# Binder mutations against metallopeptidase ImmA

The target is the bacterial metallopeptidase ImmA.

Target sequence: MWIDEVVTGLLDLYATKDVYELYEALEISIVYLEEDSILLQGHDALYNRNYLDREVVFLRGGLSLEYERFILAHELGHALLHTHLVSNTFHSLTNLDKLEKQASYFAVRLLDVKLDSIALEGFTIEQIASTLELPMECLEIIREMEEGYGLNP

Starting minibinder: QLSPGEQAFARIRRKARRRRRRRGSRSSVTRVESTIQPVGPNELLFTYTLYDEDGDPYKFKILVNLNPQ

Folding the sequences together gives this model.
Amino acid sequence: MWIDEVVTGLLDLYATKDVYELYEALEISIVYLEEDSILLQGHDALYNRNYLDREVVFLRGGLSLEYERFILAHELGHALLHTHLVSNTFHSLTNLDKLEKQASYFAVRLLDVKLDSIALEGFTIEQIASTLELPMECLEIIREMEEGYGLNP
Amino acid sequence: QLSPGEQAFARIRRKARRRRRRRGSRSSVTRVESTIQPVGPNELLFTYTLYDEDGDPYKFKILVNLNPQ
């Protein structure tokens, strides 16, 4: 998977997969907003790149640490994988489902999300998401990867 | 033509080279200022001014459309 190679390349270049360390190393600013901020329009975060090629992620306050880490990793995926498409207007793109899935896949690989299929047998996606403090879209991506690679029994 | 992975790697390498050329400069935000300006009947322009370690400002302008339909 080409996204796996991007994650490996980050580790090779910066010697870390810690999302906060990568934001600092890549010079992407984080600005925390109030939970009901109109800027976010109900989303958990908003990525923006300005005229100086400087980058910011506006992040909803009040998220759990694990959820916040996933959201930041997801936005980092957009910053690195979708550089020519992720600007002030990325939420108006016509193929957003594919781009969102790629960013979530990047986040899963960066954070080393591990699912023990035996321990999770019989759990619903909602139960797994609640237990791991991850968005359901993350788990859907993991399921699709397992089916596509023939790794899922 | 560059594959998506090659494009991502090229960007990552450019950022690493750019960072090394900036002597100790990082995008650490020391201060944030914001303004909201009505610019149309259902449009707000958010302007965020962030300040780096050297006190240099850089701005992000985000247009928000309040008409969700």

All structures and binding outcomes here are computational predictions, and none has been measured.

## The binder's third strand and the loop after its helix

Tyrosine in place of Phe60 is disfavored by the calculation. In the binder's third strand, phenylalanine lies against target Asn48, Arg49, Asn50, Arg54, Glu55 and Val56. Tyrosine loses the first two, suggesting that its hydroxyl displaces the ring. The starting design remains the baseline, the best design so far.

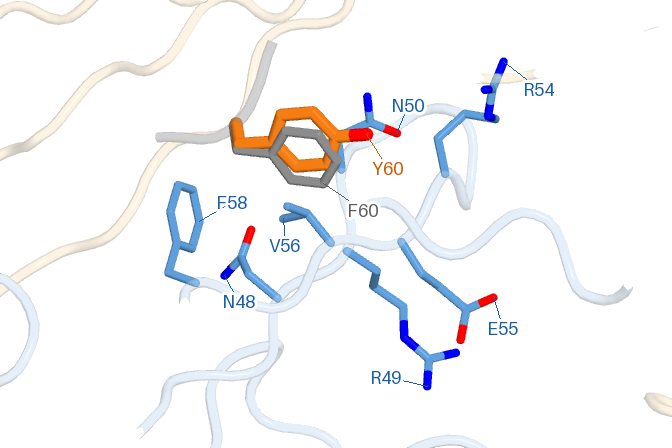
Tyrosine in place of Phe60 near target Asn48, Arg49 and Val56, with the old side chain gray, the new orange and target residues blue. Here and below, any dashes link polar atoms that lie close in one sampled model; some don't hold up in repeat predictions, and the text doesn't count them.

The next variant combines alanine in place of Phe9, aspartate in place of Ser25 and tyrosine in place of Phe60, and the predicted effect is negative. On the binder's helix, alanine gives up the ring's contacts with target Glu5, Val6 and Gly9. The loop aspartate only grazes target Glu27, and tyrosine repeats its losses. The costs cannot be separated.

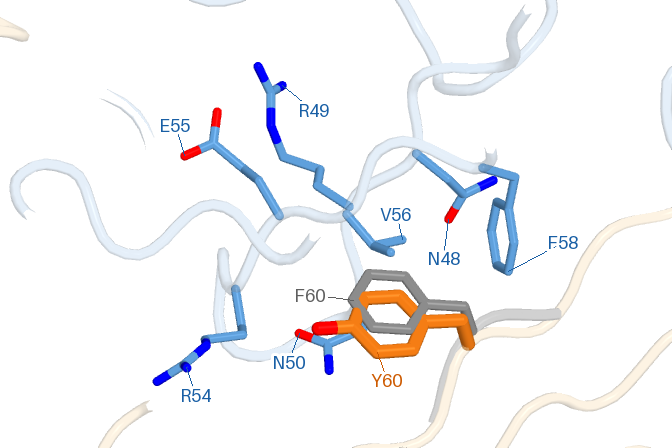
Tyrosine in place of Phe60 among target Asn50, Arg54, Glu55 and Val56.

Histidine in place of Ser27, with alanine in place of Lys59, is about neutral, so the baseline stands. Histidine merely brushes target Glu24 and Glu27, whereas serine rests against the latter. Alanine keeps the hydrogen bond to target Asn50, which uses the binder's backbone and needs no lysine side chain.

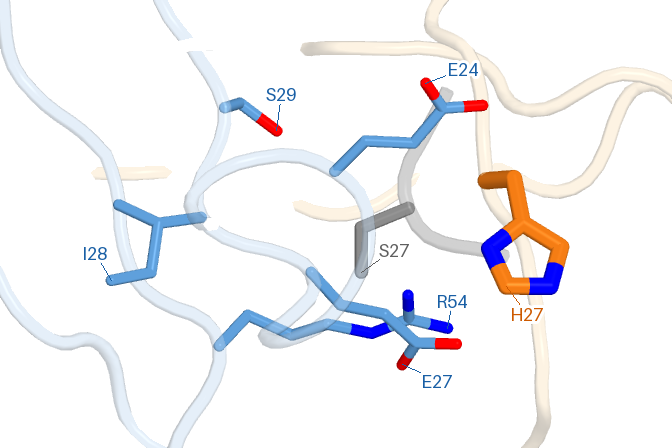
Histidine in place of Ser27 near target Glu24 and Glu27.

## The helix and the strands

Leucine in place of Ala16 is strongly disfavored. The helix alanine sits against target Leu13, and with leucine the binder cannot be placed reliably. The larger side chain may not fit while the helix sits as it does here.

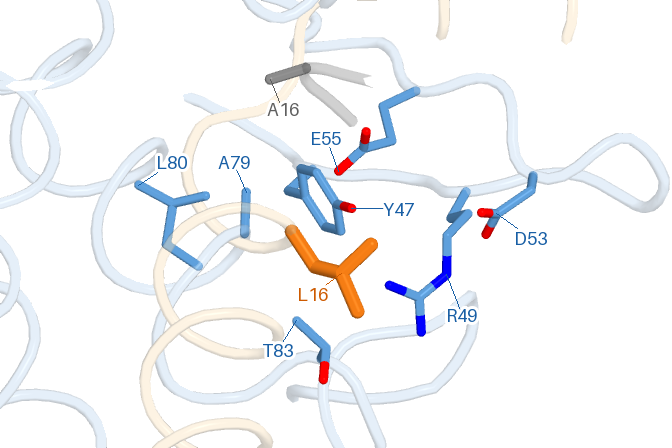
Leucine in place of Ala16, overlaid on the baseline pose, with target Glu55, Leu80 and Thr83.

Isoleucine in place of Val32, together with arginine in place of Tyr58, has a large negative predicted effect. The first-strand valine touches target Val31, while the tyrosine hydrogen-bonds to target Ser29 and leans on Arg54. A second positive charge there could be unwelcome, but no dependable pose emerges to implicate either mutation.

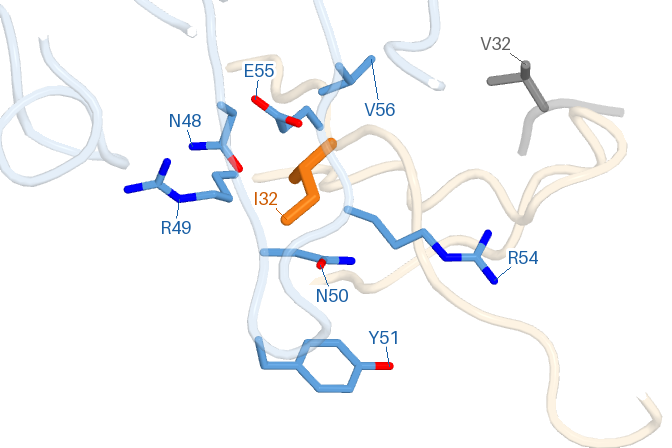
Isoleucine in place of Val32, overlaid on the baseline pose, with target Asn50, Arg54 and Val56.

Phenylalanine in place of Pro4 makes little predicted difference and is not kept. At the start of the binder's helix, it retains proline's contact with target Trp2 and also reaches His84. An extra contact need not mean a better design.

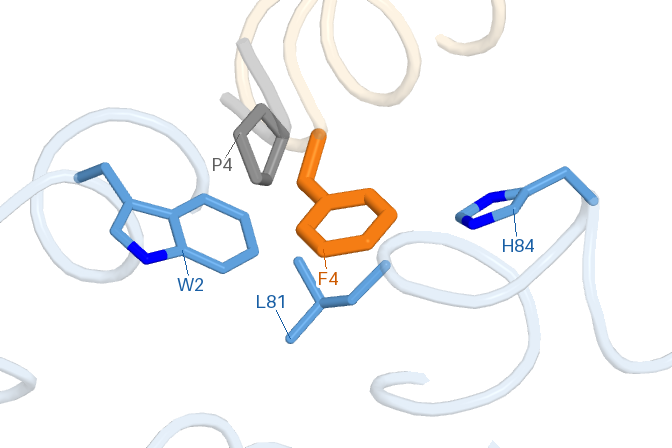
Phenylalanine in place of Pro4 near target Trp2 and His84.

## The loop and the helix's hydrophobic face

Arginine in place of Ser28 is favored by the calculation and enters the baseline. This loop serine has no lasting target contact, whereas the long, positive arginine forms a salt bridge with target Glu24. The charge pairing probably explains the gain, although binder Val32 loses touch with target Val31.

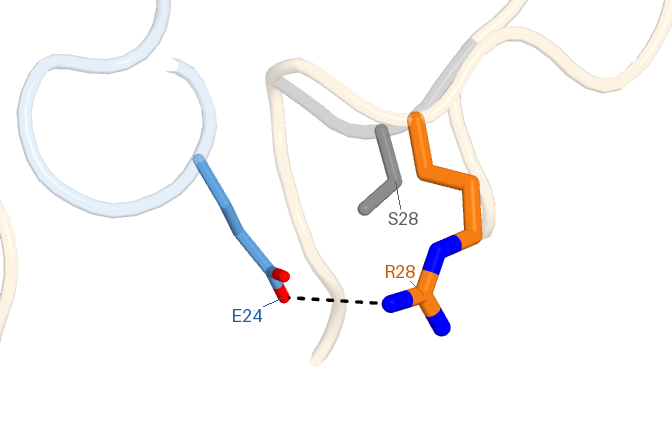
Arginine in place of Ser28 beside target Glu24.

With glycine in place of Ile12, isoleucine in place of Arg19 and leucine in place of Phe60, the predicted effect is strongly negative. In the baseline, Ile12 covers target Leu10 and Leu80, Arg19 touches target Ala25, and Phe60 spans the target's strands. Glycine removes a hydrophobic side chain and tends to destabilize helices, but the pose is too uncertain to apportion the loss.

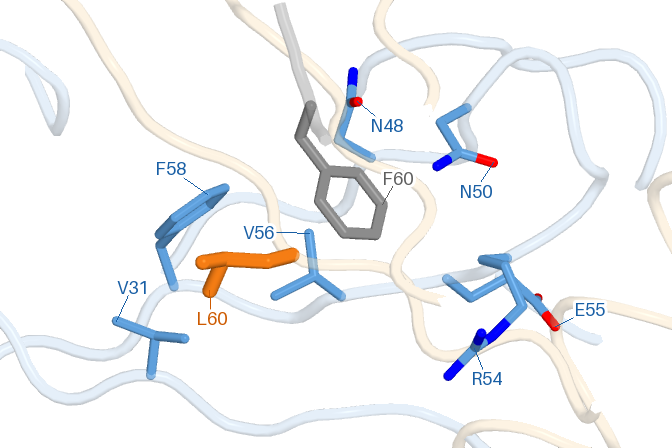
Leucine in place of Phe60, overlaid on the baseline pose, with target Asn48, Asn50 and Val56.

Leucine in place of Ala16, now on the Arg28 baseline, is again heavily disfavored. Alanine here touches target Tyr14, and the variant yields no trustworthy placement. Crowding in this helix position remains a plausible cause.

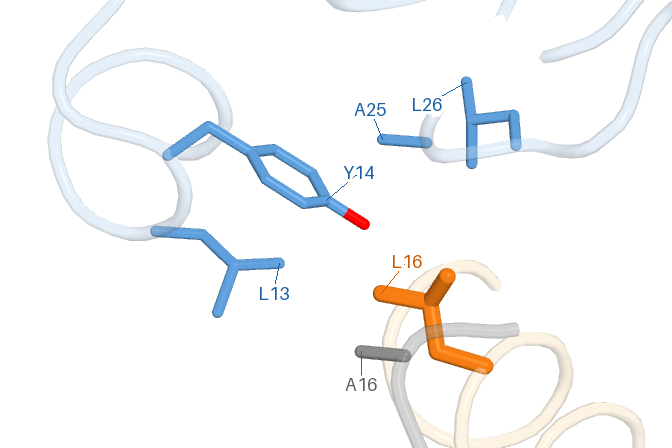
Leucine in place of Ala16 near target Leu13, Tyr14 and Leu26.

The calculation disfavors tryptophan in place of Ile12. The big ring keeps target Leu80 but trades Leu10 for Leu26, the backbone hydrogen bond to target Tyr14 disappears, and the binder shifts. This hydrophobic patch seems better matched to isoleucine's size.

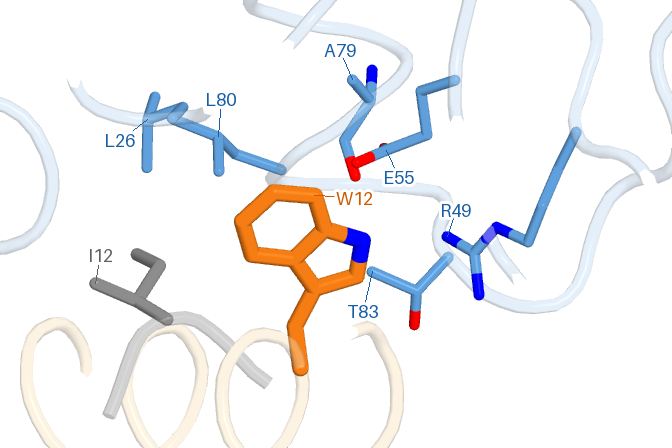
Tryptophan in place of Ile12 near target Leu26 and Leu80, with the old binder overlaid on the new pose.

Leucine in place of both Arg26 and Phe46 gives a sharply negative prediction. The loop arginine forms a salt bridge with target Glu27 and lies along Arg54, while the second-strand phenylalanine covers target Ile38 and Leu39. The variant has no reliable pose, and losing either the charge or the ring could be responsible.

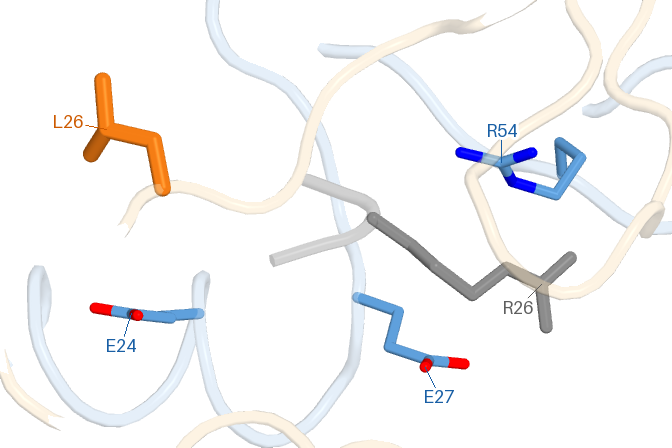
Leucine in place of Arg26, overlaid on the baseline pose, with target Glu24, Glu27 and Arg54.

For methionine in place of Phe9 and proline in place of Leu63, the predicted effect is positive, and both join the baseline. Phenylalanine touches target Glu5 and Val6, while flexible methionine settles against Val6 and Gly9, perhaps following that helix more closely. The third-strand proline just skims target Asn88, whereas leucine has no stable contact. Neither mutation can be credited alone.

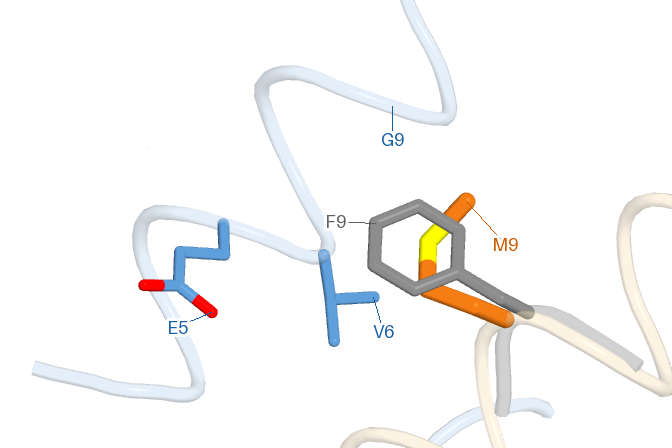
Methionine in place of Phe9 near target Glu5, Val6 and Gly9.

Valine in place of Lys15, leucine in place of Ala16 and alanine in place of Tyr58 are together favored, and all are carried forward. The binder shifts. Valine meets target Thr83, giving up lysine's salt bridge to Glu55 and contacts with Leu26. Leucine now lies against target Leu26 and Leu80, while alanine keeps target Arg54 but loses the hydrogen bond to Ser29.

As a lone mutation, leucine at position 16 is strongly disfavored on both earlier baselines. The accompanying changes may let the helix settle where leucine has room, so a mutation's value can depend on its surroundings.

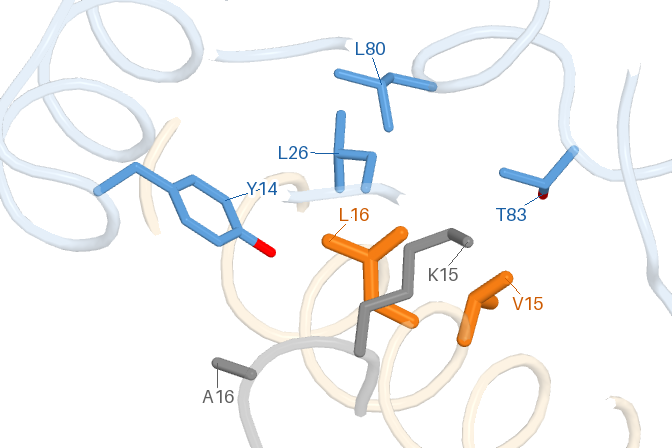
Valine in place of Lys15 and leucine in place of Ala16 near target Leu26, Leu80 and Thr83, with the old binder overlaid on the new pose.

## Around the target's Asp53, Arg54 and Glu55

Leucine in place of Phe60, this time alone, is strongly disfavored. It keeps target Asn48, Asn50 and Val56 but loses Arg54 and Glu55, and binder Arg23 also lets go of target Arg54. Taken with the tyrosine result, this suggests that the site suits a broad ring without a polar tip.

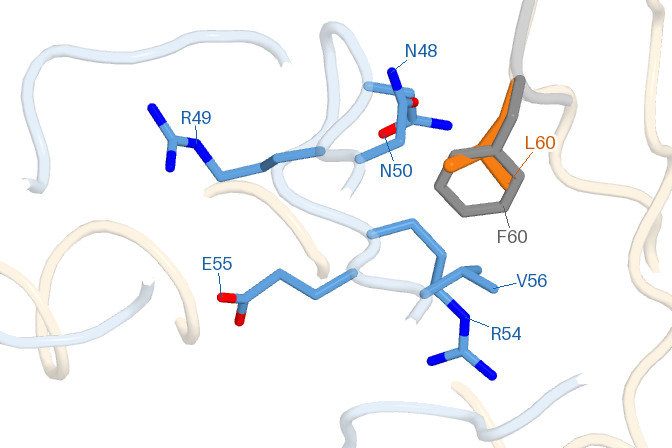
Leucine in place of Phe60 among target Asn48, Asn50, Arg54, Glu55 and Val56.

The predicted effect of asparagine in place of Arg19 with valine in place of Leu50 is strongly negative. In the baseline, Arg19 forms a salt bridge with target Glu55 and a hydrogen bond to the backbone of Ala79. The binder moves, and the short, neutral asparagine touches only target Glu27. On the binder's second strand, valine keeps target Val31 but loses Val56. Both mutations shorten a side chain's reach, and either could matter.

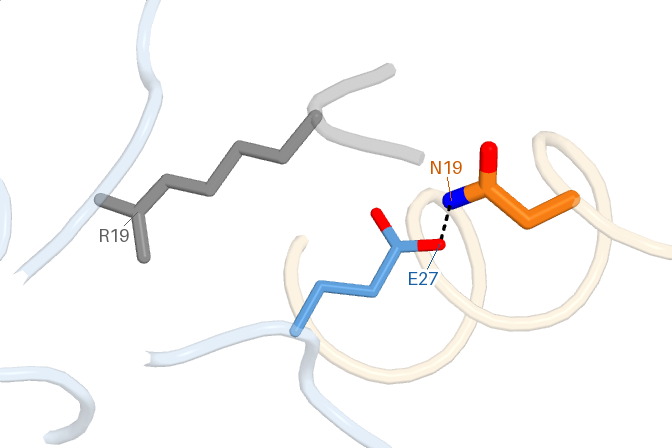
Asparagine in place of Arg19 near target Glu27, with the old binder overlaid on the new pose.

Glutamate in place of Arg26 is heavily disfavored. The loop arginine rests against target Arg54 despite their like charges, yet glutamate finds no lasting partner and the binder shifts. The contacts do not fully explain this, though a negative charge may sit poorly near the target's acidic Glu24 and Glu27.

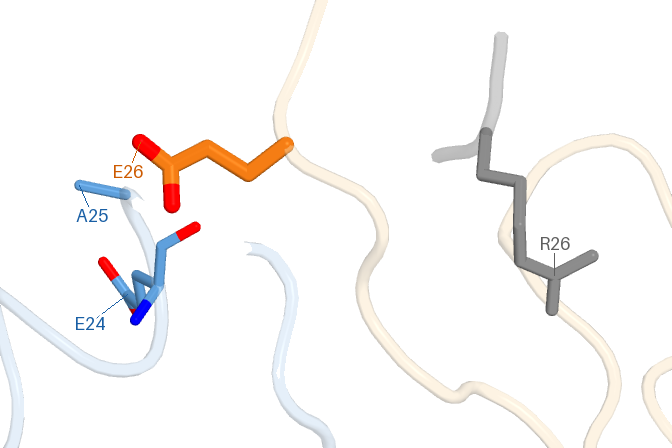
Glutamate in place of Arg26 near target Glu24 and Ala25, with the old binder overlaid on the new pose.

## What the target asks of a binder

The best design carries Met9, Val15, Leu16, Arg28, Ala58 and Pro63. The calculation favors it greatly over the start and models its interface with confidence.

Final sequence: QLSPGEQAMARIRRVLRRRRRRRGSRSRVTRVESTIQPVGPNELLFTYTLYDEDGDPAKFKIPVNLNPQ

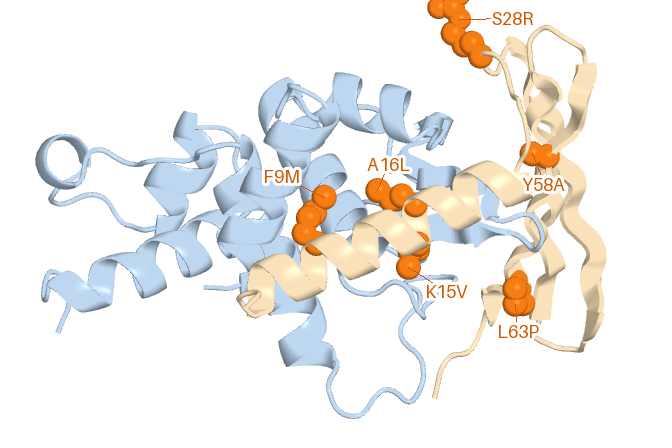
The final complex, with the target pale blue, the binder pale orange and side chains that differ from the start as orange spheres.

The predictions favor medium-sized hydrophobic side chains along the binder's helix: Met9, Ile12 and Leu16 cover target Val6, Leu10, Leu26 and Leu80. Leu16 is favored only in the company of Val15 and Ala58. Farther along, long positive side chains suit the acidic surface, with binder Arg18 and Arg22 pairing with target Asp53, Arg19 with Glu55, and Arg23 with Glu27. Arginine is also favored at loop positions 26 and 28, although the Arg28 salt bridge does not persist in the final model.

On the binder's strands, phenylalanine is preferred at position 60. Phe46, Tyr48, Leu50, Ile62 and Val64 supply hydrophobic cover for target Val31, Leu33, Ile38, Leu39, Val56 and Phe58, though none is mutated alone. The calculations argue against tyrosine or leucine at binder position 60, tryptophan at 12, glutamate at 26, and enlarging Ala16 to leucine on its own.